Side-chain replacements in a nanobody designed against a Lentibacillus DUF4258 protein

The target is a DUF4258 domain-containing protein from Lentibacillus.

Target sequence: MIKYFQRNNWKGNVKGKGDKKLDILKTIKKNIITGKWWFSAHALKKCDEREIDIEKLVISLIEGEIIEDYPDDPRGHSCLILSYIKNQSVHTVCAIKDGSAIFITAYYPEPLNG

Starting nanobody, numbered sequentially along the chain: EVQLLESGGGLVQPGGSLRLSCAASGRTFSIRGMAWFRQAPGKERELVSEIFGDDSTNYADSVKGRFTISRDNSKNTLYLQMNSLKPEDTAVYYCNAQLGGYSGGKSYWGQGTLVTVSS

Backbone model:
Amino acid sequence: MIKYFQRNNWKGNVKGKGDKKLDILKTIKKNIITGKWWFSAHALKKCDEREIDIEKLVISLIEGEIIEDYPDDPRGHSCLILSYIKNQSVHTVCAIKDGSAIFITAYYPEPLNG
Amino acid sequence: EVQLLESGGGLVQPGGSLRLSCAASGRTFSIRGMAWFRQAPGKERELVSEIFGDDSTNYADSVKGRFTISRDNSKNTLYLQMNSLKPEDTAVYYCNAQLGGYSGGKSYWGQGTLVTVSS
């Protein structure tokens, strides 16, 4: 759990172009639209502490972009998604578990110019 | 709706063990994940451990190697096995269940069970 949050190796590459097996983002967005999603206990706690509106966050993920992809995560395929609530960027760690999208953590990224 | 009832708390000496249970009732088919939290006097409630639908687990660093979360789906019961207990584990322990979908990330809490680790 904490490993997902603390591993902040940002890469701008989108994976899975032309290969449906690698398009976890498409699967997550479909699961959001069809109501097959949920938050981990850790994610709910962090959203509360960080004042992230979970309803707005889920909606924002429909237009999100993958910033890191973790296809070999031993806990299952997961990824880091960038989305926006209004003009505020948000990072969300998402995975597919039991046919549903799970949101493992979320945070406002730190500003680049402090 | 979901109702959660914890049990198994009590007074134990340092180094001892306890097993907490959390019985879930109601619309339990809606539960996607379950967790244990704890709250010591004057402290914020903190996540102790959680278990997901695929039986994968997560633990706070302070309890890794000492606590084990598990569940029995036939009994709709969540467990926390607590070994090598320390005075700093003293807290009210709460069961928590997460629902999915258009419930808006809704979760349910039990009433809590007190664990006291003291000489």

All structures here are computed, and every verdict on binding rests on a predicted interface rather than a measurement.

The first variant is N58Y+S107D. In the binder, N58 of CDR2 has no stable contact, and S107 of CDR3 grazes target L44. The predicted result is a large loss, so the starting design remains the incumbent, the best design so far. The variant cannot be placed reliably on the target. A larger side chain may fit poorly beside L44, but the two replacements cannot be separated.

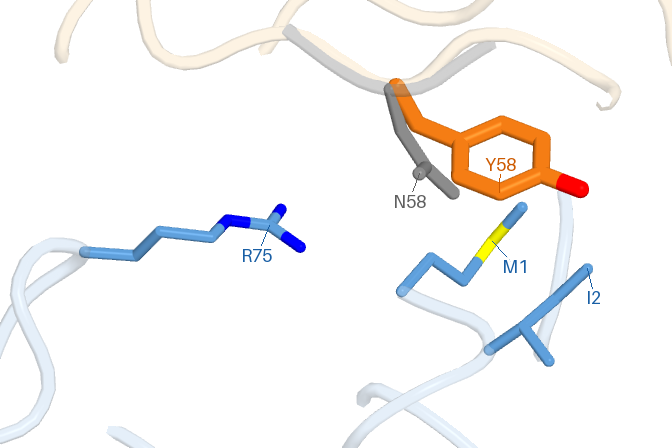
N58Y overlaid on the incumbent's pose near target M1, I2 and R75, with the old side chain gray, the new one orange and target residues blue. In every panel, a dashed line is a polar contact in that particular model; the discussion ignores those that don't recur across predictions.

G53E+Y59R alters two CDR2 positions: G53 lightly brushes target D98, and Y59 makes no lasting contact. With this pair, the target is expected to be held more tightly, and the variant becomes the incumbent. The contacts do not explain the gain, since R59 stays unengaged and E53 brings a negative charge close to that of D98.

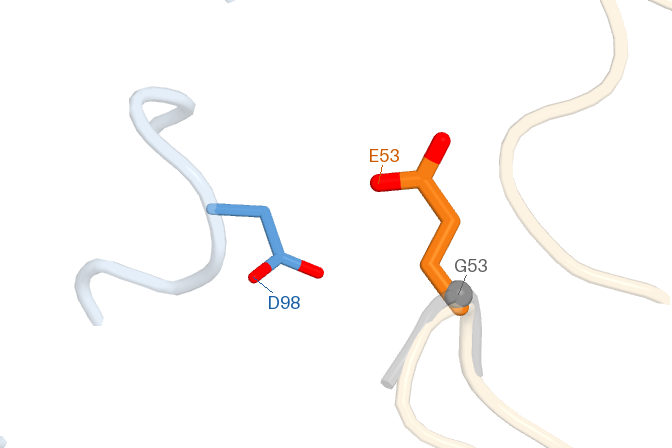
G53E beside target D98.

G33D+E53D replaces G33 of CDR1, which just reaches target W38, and shortens the acidic side chain near target D98. Predicted affinity declines sharply from the incumbent's. No dependable binding arrangement emerges. A side chain at position 33 may crowd the surface around W38, although E53D could also contribute.

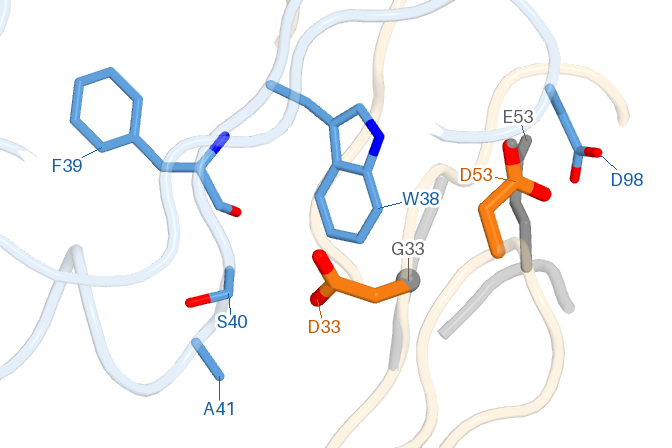
G33D+E53D overlaid on the incumbent's pose, with target W38, F39, S40, A41 and D98.

In F52Y+G104P, the CDR2 phenylalanine being replaced rests against target W38 and S40, while the CDR3 glycine only skims target W37. For this pair, the model expects binding to fall steeply, and the position of the binder becomes uncertain. Tyrosine adds a hydroxyl that may lack a partner, and proline restricts a previously flexible backbone. Either could be responsible.

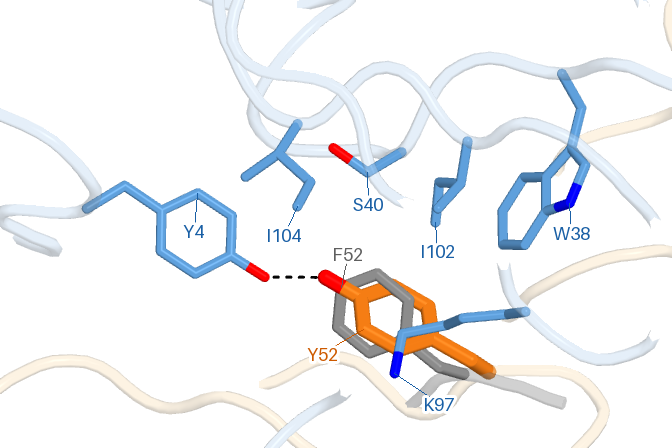
F52Y among target Y4, W38, S40, K97, I102 and I104.

G104P+S107N changes two CDR3 residues that lie marginally against target W37 and L44, respectively. Carrying both, the binder is predicted to bind far worse than the incumbent. No convincing complex forms in the model. Because the original contacts are so slight, a disturbed loop shape is a likelier cause than lost packing.

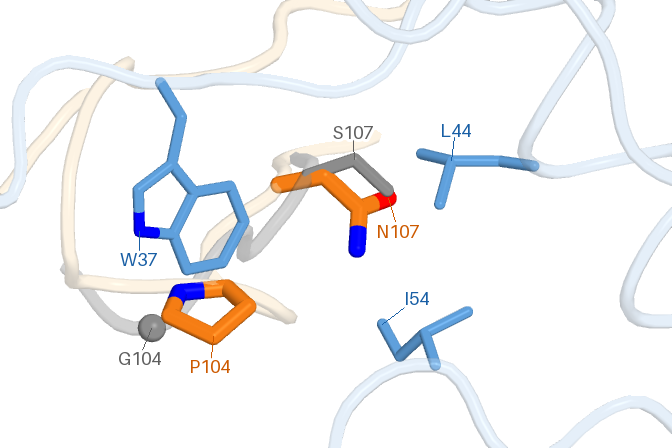
G104P+S107N overlaid on the incumbent's pose, with target W37, L44 and I54.

F29D+K106E places acidic residues in CDR1 and CDR3, at positions with no regular contact with the target. Introduced into this binder, the pair is a predicted setback. Neither new residue engages the target, but binder Y102 loses its hydrogen bond to the backbone of target T34. The effect appears indirect, perhaps passing through the conformation of the loops.

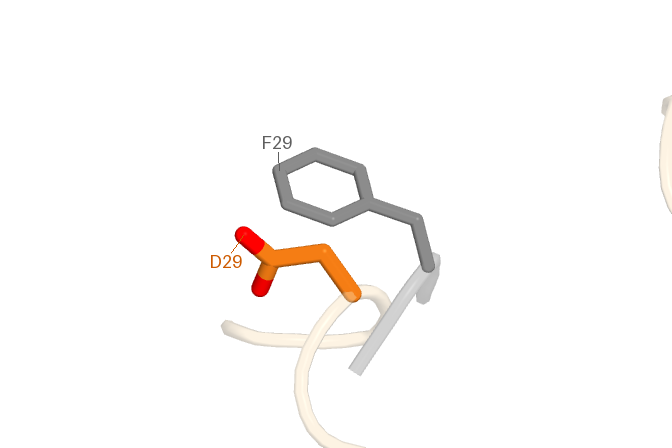
F29D, with no target residue close enough to be drawn.

S56Y+S107N replaces the CDR2 serine that hydrogen-bonds to target K97, together with the serine at the edge of target L44. The computed verdict is a loss. Y56 now leans on target R75, binder D54 gains packing against K97, and N107 still only grazes L44. However, binder G101 loses its backbone hydrogen bond to target G35, so a cost in CDR3 may outweigh the new CDR2 contacts.

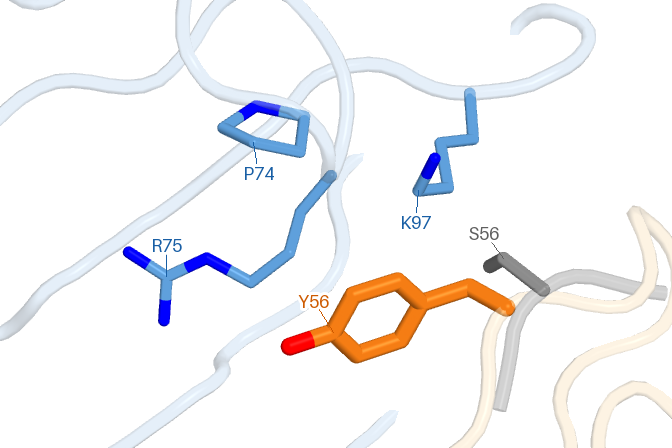
S56Y with target P74, R75 and K97.

G101E acts alone on a CDR3 glycine whose backbone hydrogen-bonds to the backbones of target G35 and W37. Should it be adopted, the target is expected to be held much more weakly. The model finds no trustworthy placement for this variant. Such close backbone pairing probably leaves little room for glutamate, or requires a conformation that glycine adopts more readily.

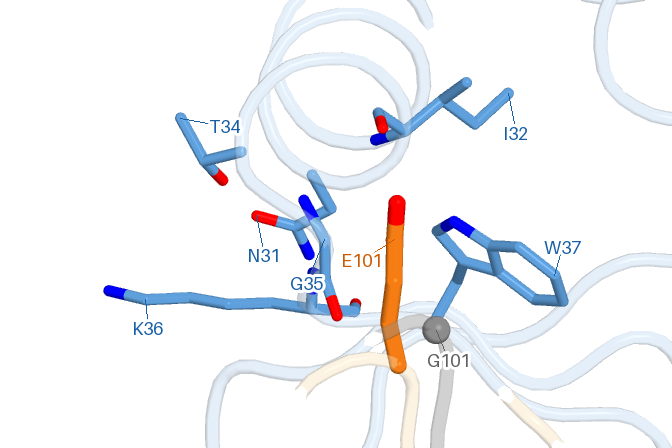
G101E overlaid on the incumbent's pose, with target T34, G35, K36 and W37 among the residues drawn.

F52Y+S107N again changes the binder's ring against target W38 and S40, now along with the serine bordering target L44. Modelled affinity drops far below the incumbent's, and the complex is left ill defined. S107N did not prevent docking when paired with S56Y, which casts suspicion on the tyrosine hydroxyl at position 52 without isolating its effect.

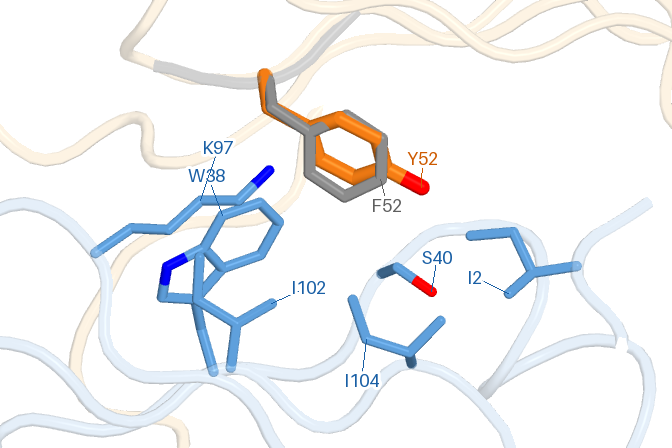
F52Y overlaid on the incumbent's pose, with target I2, W38, S40, K97, I102 and I104.

N58I+S107Q revisits the binder's unengaged N58 and its S107, which lightly meets target L44. Here the model expects binding to fall a long way. I58 brushes target R75, Q107 settles against L44, and binder Q98 gains contact with target S40. Meanwhile, binder Y102 loses both its hydrogen bond to target T34 and its packing against target G35. The added contacts seem not to compensate for loosening this part of CDR3.

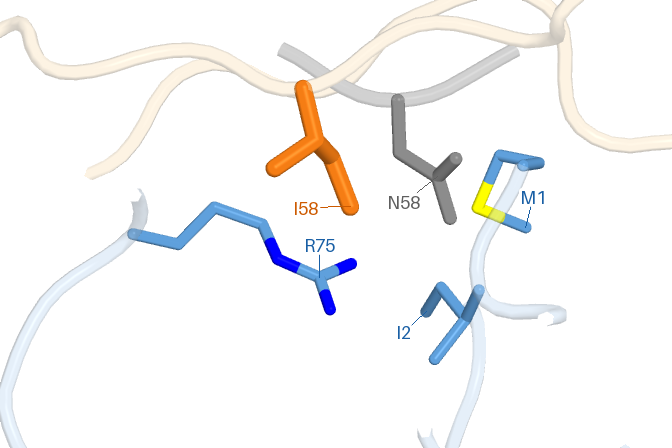
N58I near target M1, I2 and R75.

G33V is a single replacement of the CDR1 glycine that skims target W38. Carrying it, the binder is predicted to bind far worse than the incumbent, and it has no well-supported position on the target. Even a modest nonpolar side chain is therefore costly here, suggesting a need for the small size or backbone freedom of glycine.

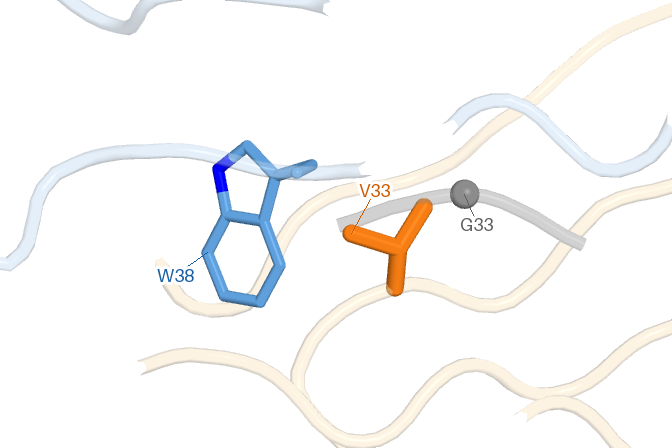
G33V beside target W38.

S56I+Y102W replaces the serine bonded to target K97 and the CDR3 tyrosine that lies against target T34 and G35 and hydrogen-bonds to the T34 backbone. The pair is a major setback for predicted binding. The binder shifts, with W102 bonding to the backbone of target I32 and contacting target W37, V58 and I59. I56 finds no stable partner, and binder Q98 loses contact with target W38. The larger ring may favor a different site at the expense of the remaining interface, though S56I also removes a hydrogen bond.

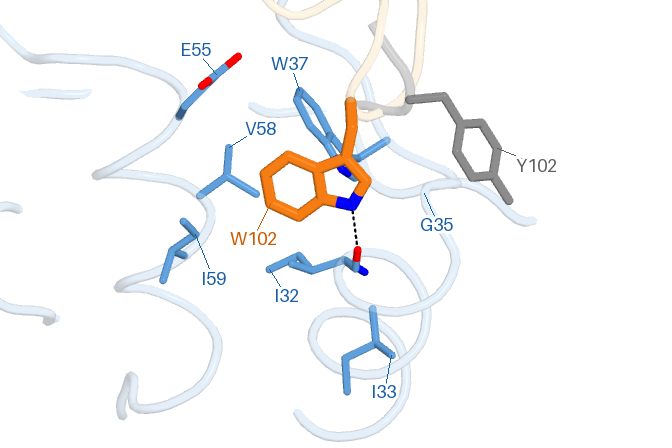
Y102W with the earlier binder overlaid on the new pose, showing target I32, G35, W37, V58 and I59 among others.

R32L+G33R changes adjacent CDR1 residues, of which R32 lies against target W38 and G33 just reaches it. The prediction is a large loss, with no reliable docking. This agrees with the apparent need for glycine at position 33, so the separate cost of removing R32 remains unknown.

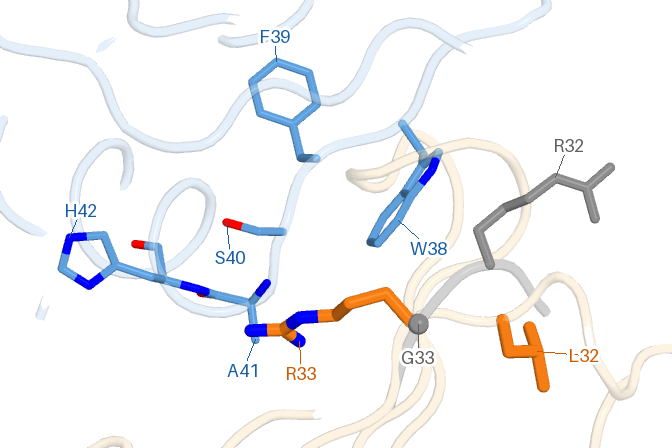
R32L+G33R overlaid on the incumbent's pose, with target W38, F39, S40, A41 and H42.

E50L+N58V makes two CDR2 positions nonpolar. E50 contacts target A41 and hydrogen-bonds to its backbone, whereas N58 has no consistent partner. With these replacements, the target is expected to be held far more weakly, and the model cannot settle on a complex. Leucine cannot accept the hydrogen bond that glutamate does, a plausible cause, although N58V may share the responsibility.

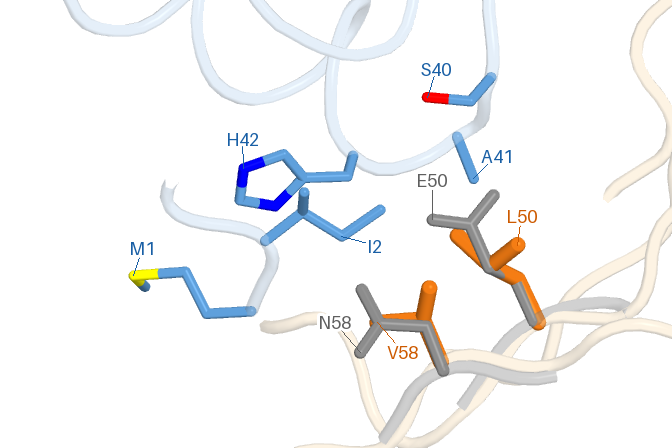
E50L+N58V overlaid on the incumbent's pose, with target M1, I2, S40, A41 and H42.

S56Y alone replaces the serine that hydrogen-bonds to target K97. Predicted affinity improves on the incumbent's, and the replacement is carried forward. Y56 lies against target R75, a favorable pairing of an aromatic ring with arginine, and binder D54 gains packing against K97. These contacts apparently outweigh the lost hydrogen bond. Binder G101 also keeps its bond to target G35, so the comparison identifies S107N as the harmful member of S56Y+S107N.

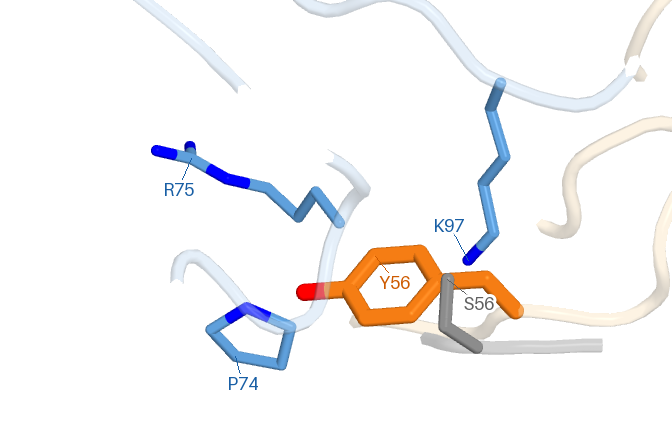
S56Y alone, with target P74, R75 and K97.

F52W+N58D changes the still unengaged N58 and the central ring of CDR2, which in this incumbent contacts target W38, S40, I102 and I104. For this pair, the model expects binding to rise, and the variant becomes the incumbent. W52 retains those contacts and extends to target R75 and K97, while D58 has no steady partner. The broader indole probably covers this surface more fully, although an electrostatic contribution from D58 cannot be excluded. Size alone is thus unlikely to explain the results with F52Y.

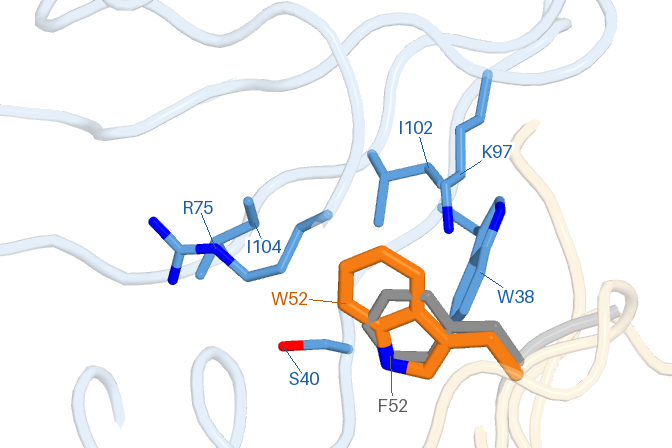
F52W among target W38, S40, R75, K97, I102 and I104.

G104P+S107N returns on the new incumbent, where the two CDR3 residues still only graze target W37 and L44. Introduced into this binder, the pair is a severe predicted setback and is not retained. Once again no credible complex is obtained, suggesting that the changes in CDR2 cannot offset a disturbed CDR3.

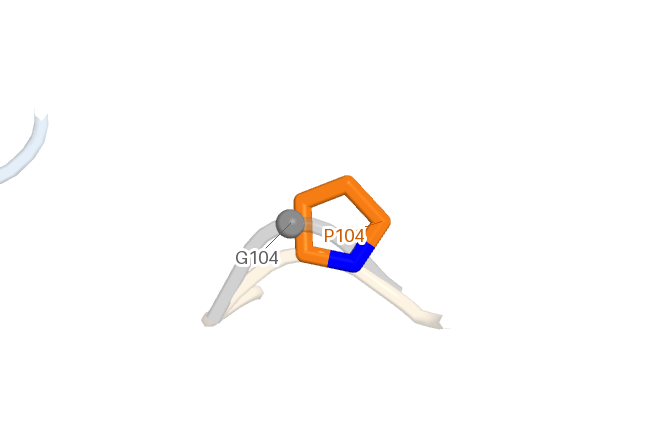
G104P overlaid on the incumbent's pose, with no target residue close enough to be drawn.

The best design overall carries F52W+G53E+S56Y+N58D+Y59R. It has a confidently modelled interface and is predicted to bind far better than the starting nanobody.

Final sequence: EVQLLESGGGLVQPGGSLRLSCAASGRTFSIRGMAWFRQAPGKERELVSEIWEDDYTDRADSVKGRFTISRDNSKNTLYLQMNSLKPEDTAVYYCNAQLGGYSGGKSYWGQGTLVTVSS

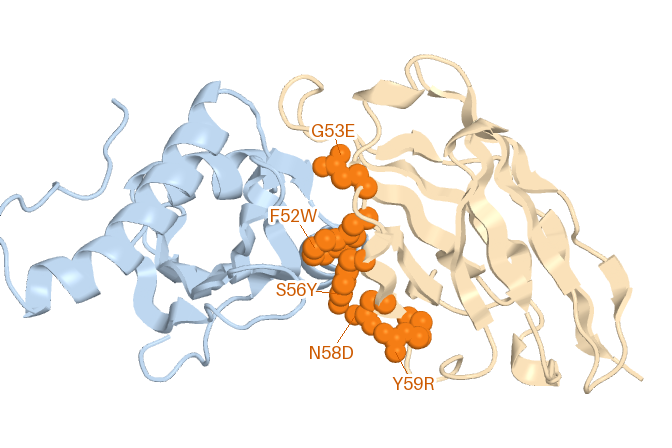
The final complex, with the target pale blue, the binder pale orange and the side chains that differ from the start as orange spheres.

The predictions favor a binder with broad aromatic side chains in CDR2: tryptophan at 52 over target W38, S40, I102 and I104, and tyrosine at 56 against target R75. Acidic residues supply polar anchors, with binder E50 bonding to the backbone of target A41 and H42, and binder D54 forming a salt bridge with target K97. The framework residues F37 and L47 provide nonpolar cover for the target helix around A41 and K45, while binder R32 and Q98 lie against target W38. In CDR3, glycine at 101 pairs with the backbone of target G35 and W37, and tyrosine at 102 holds target T34 and G35.

The predictions most clearly disfavor giving up glycine at binder positions 33 and 101, or exchanging serine 107 for asparagine. Other replacements at 107, tyrosine at 52, leucine at 50, tryptophan at 102, proline at 104 and hydrophobic residues at 58 also accompany losses, though only in combinations. Overall, the model favors added aromatic contact from CDR2, provided that the backbone hydrogen bonds between CDR3 and the target are preserved.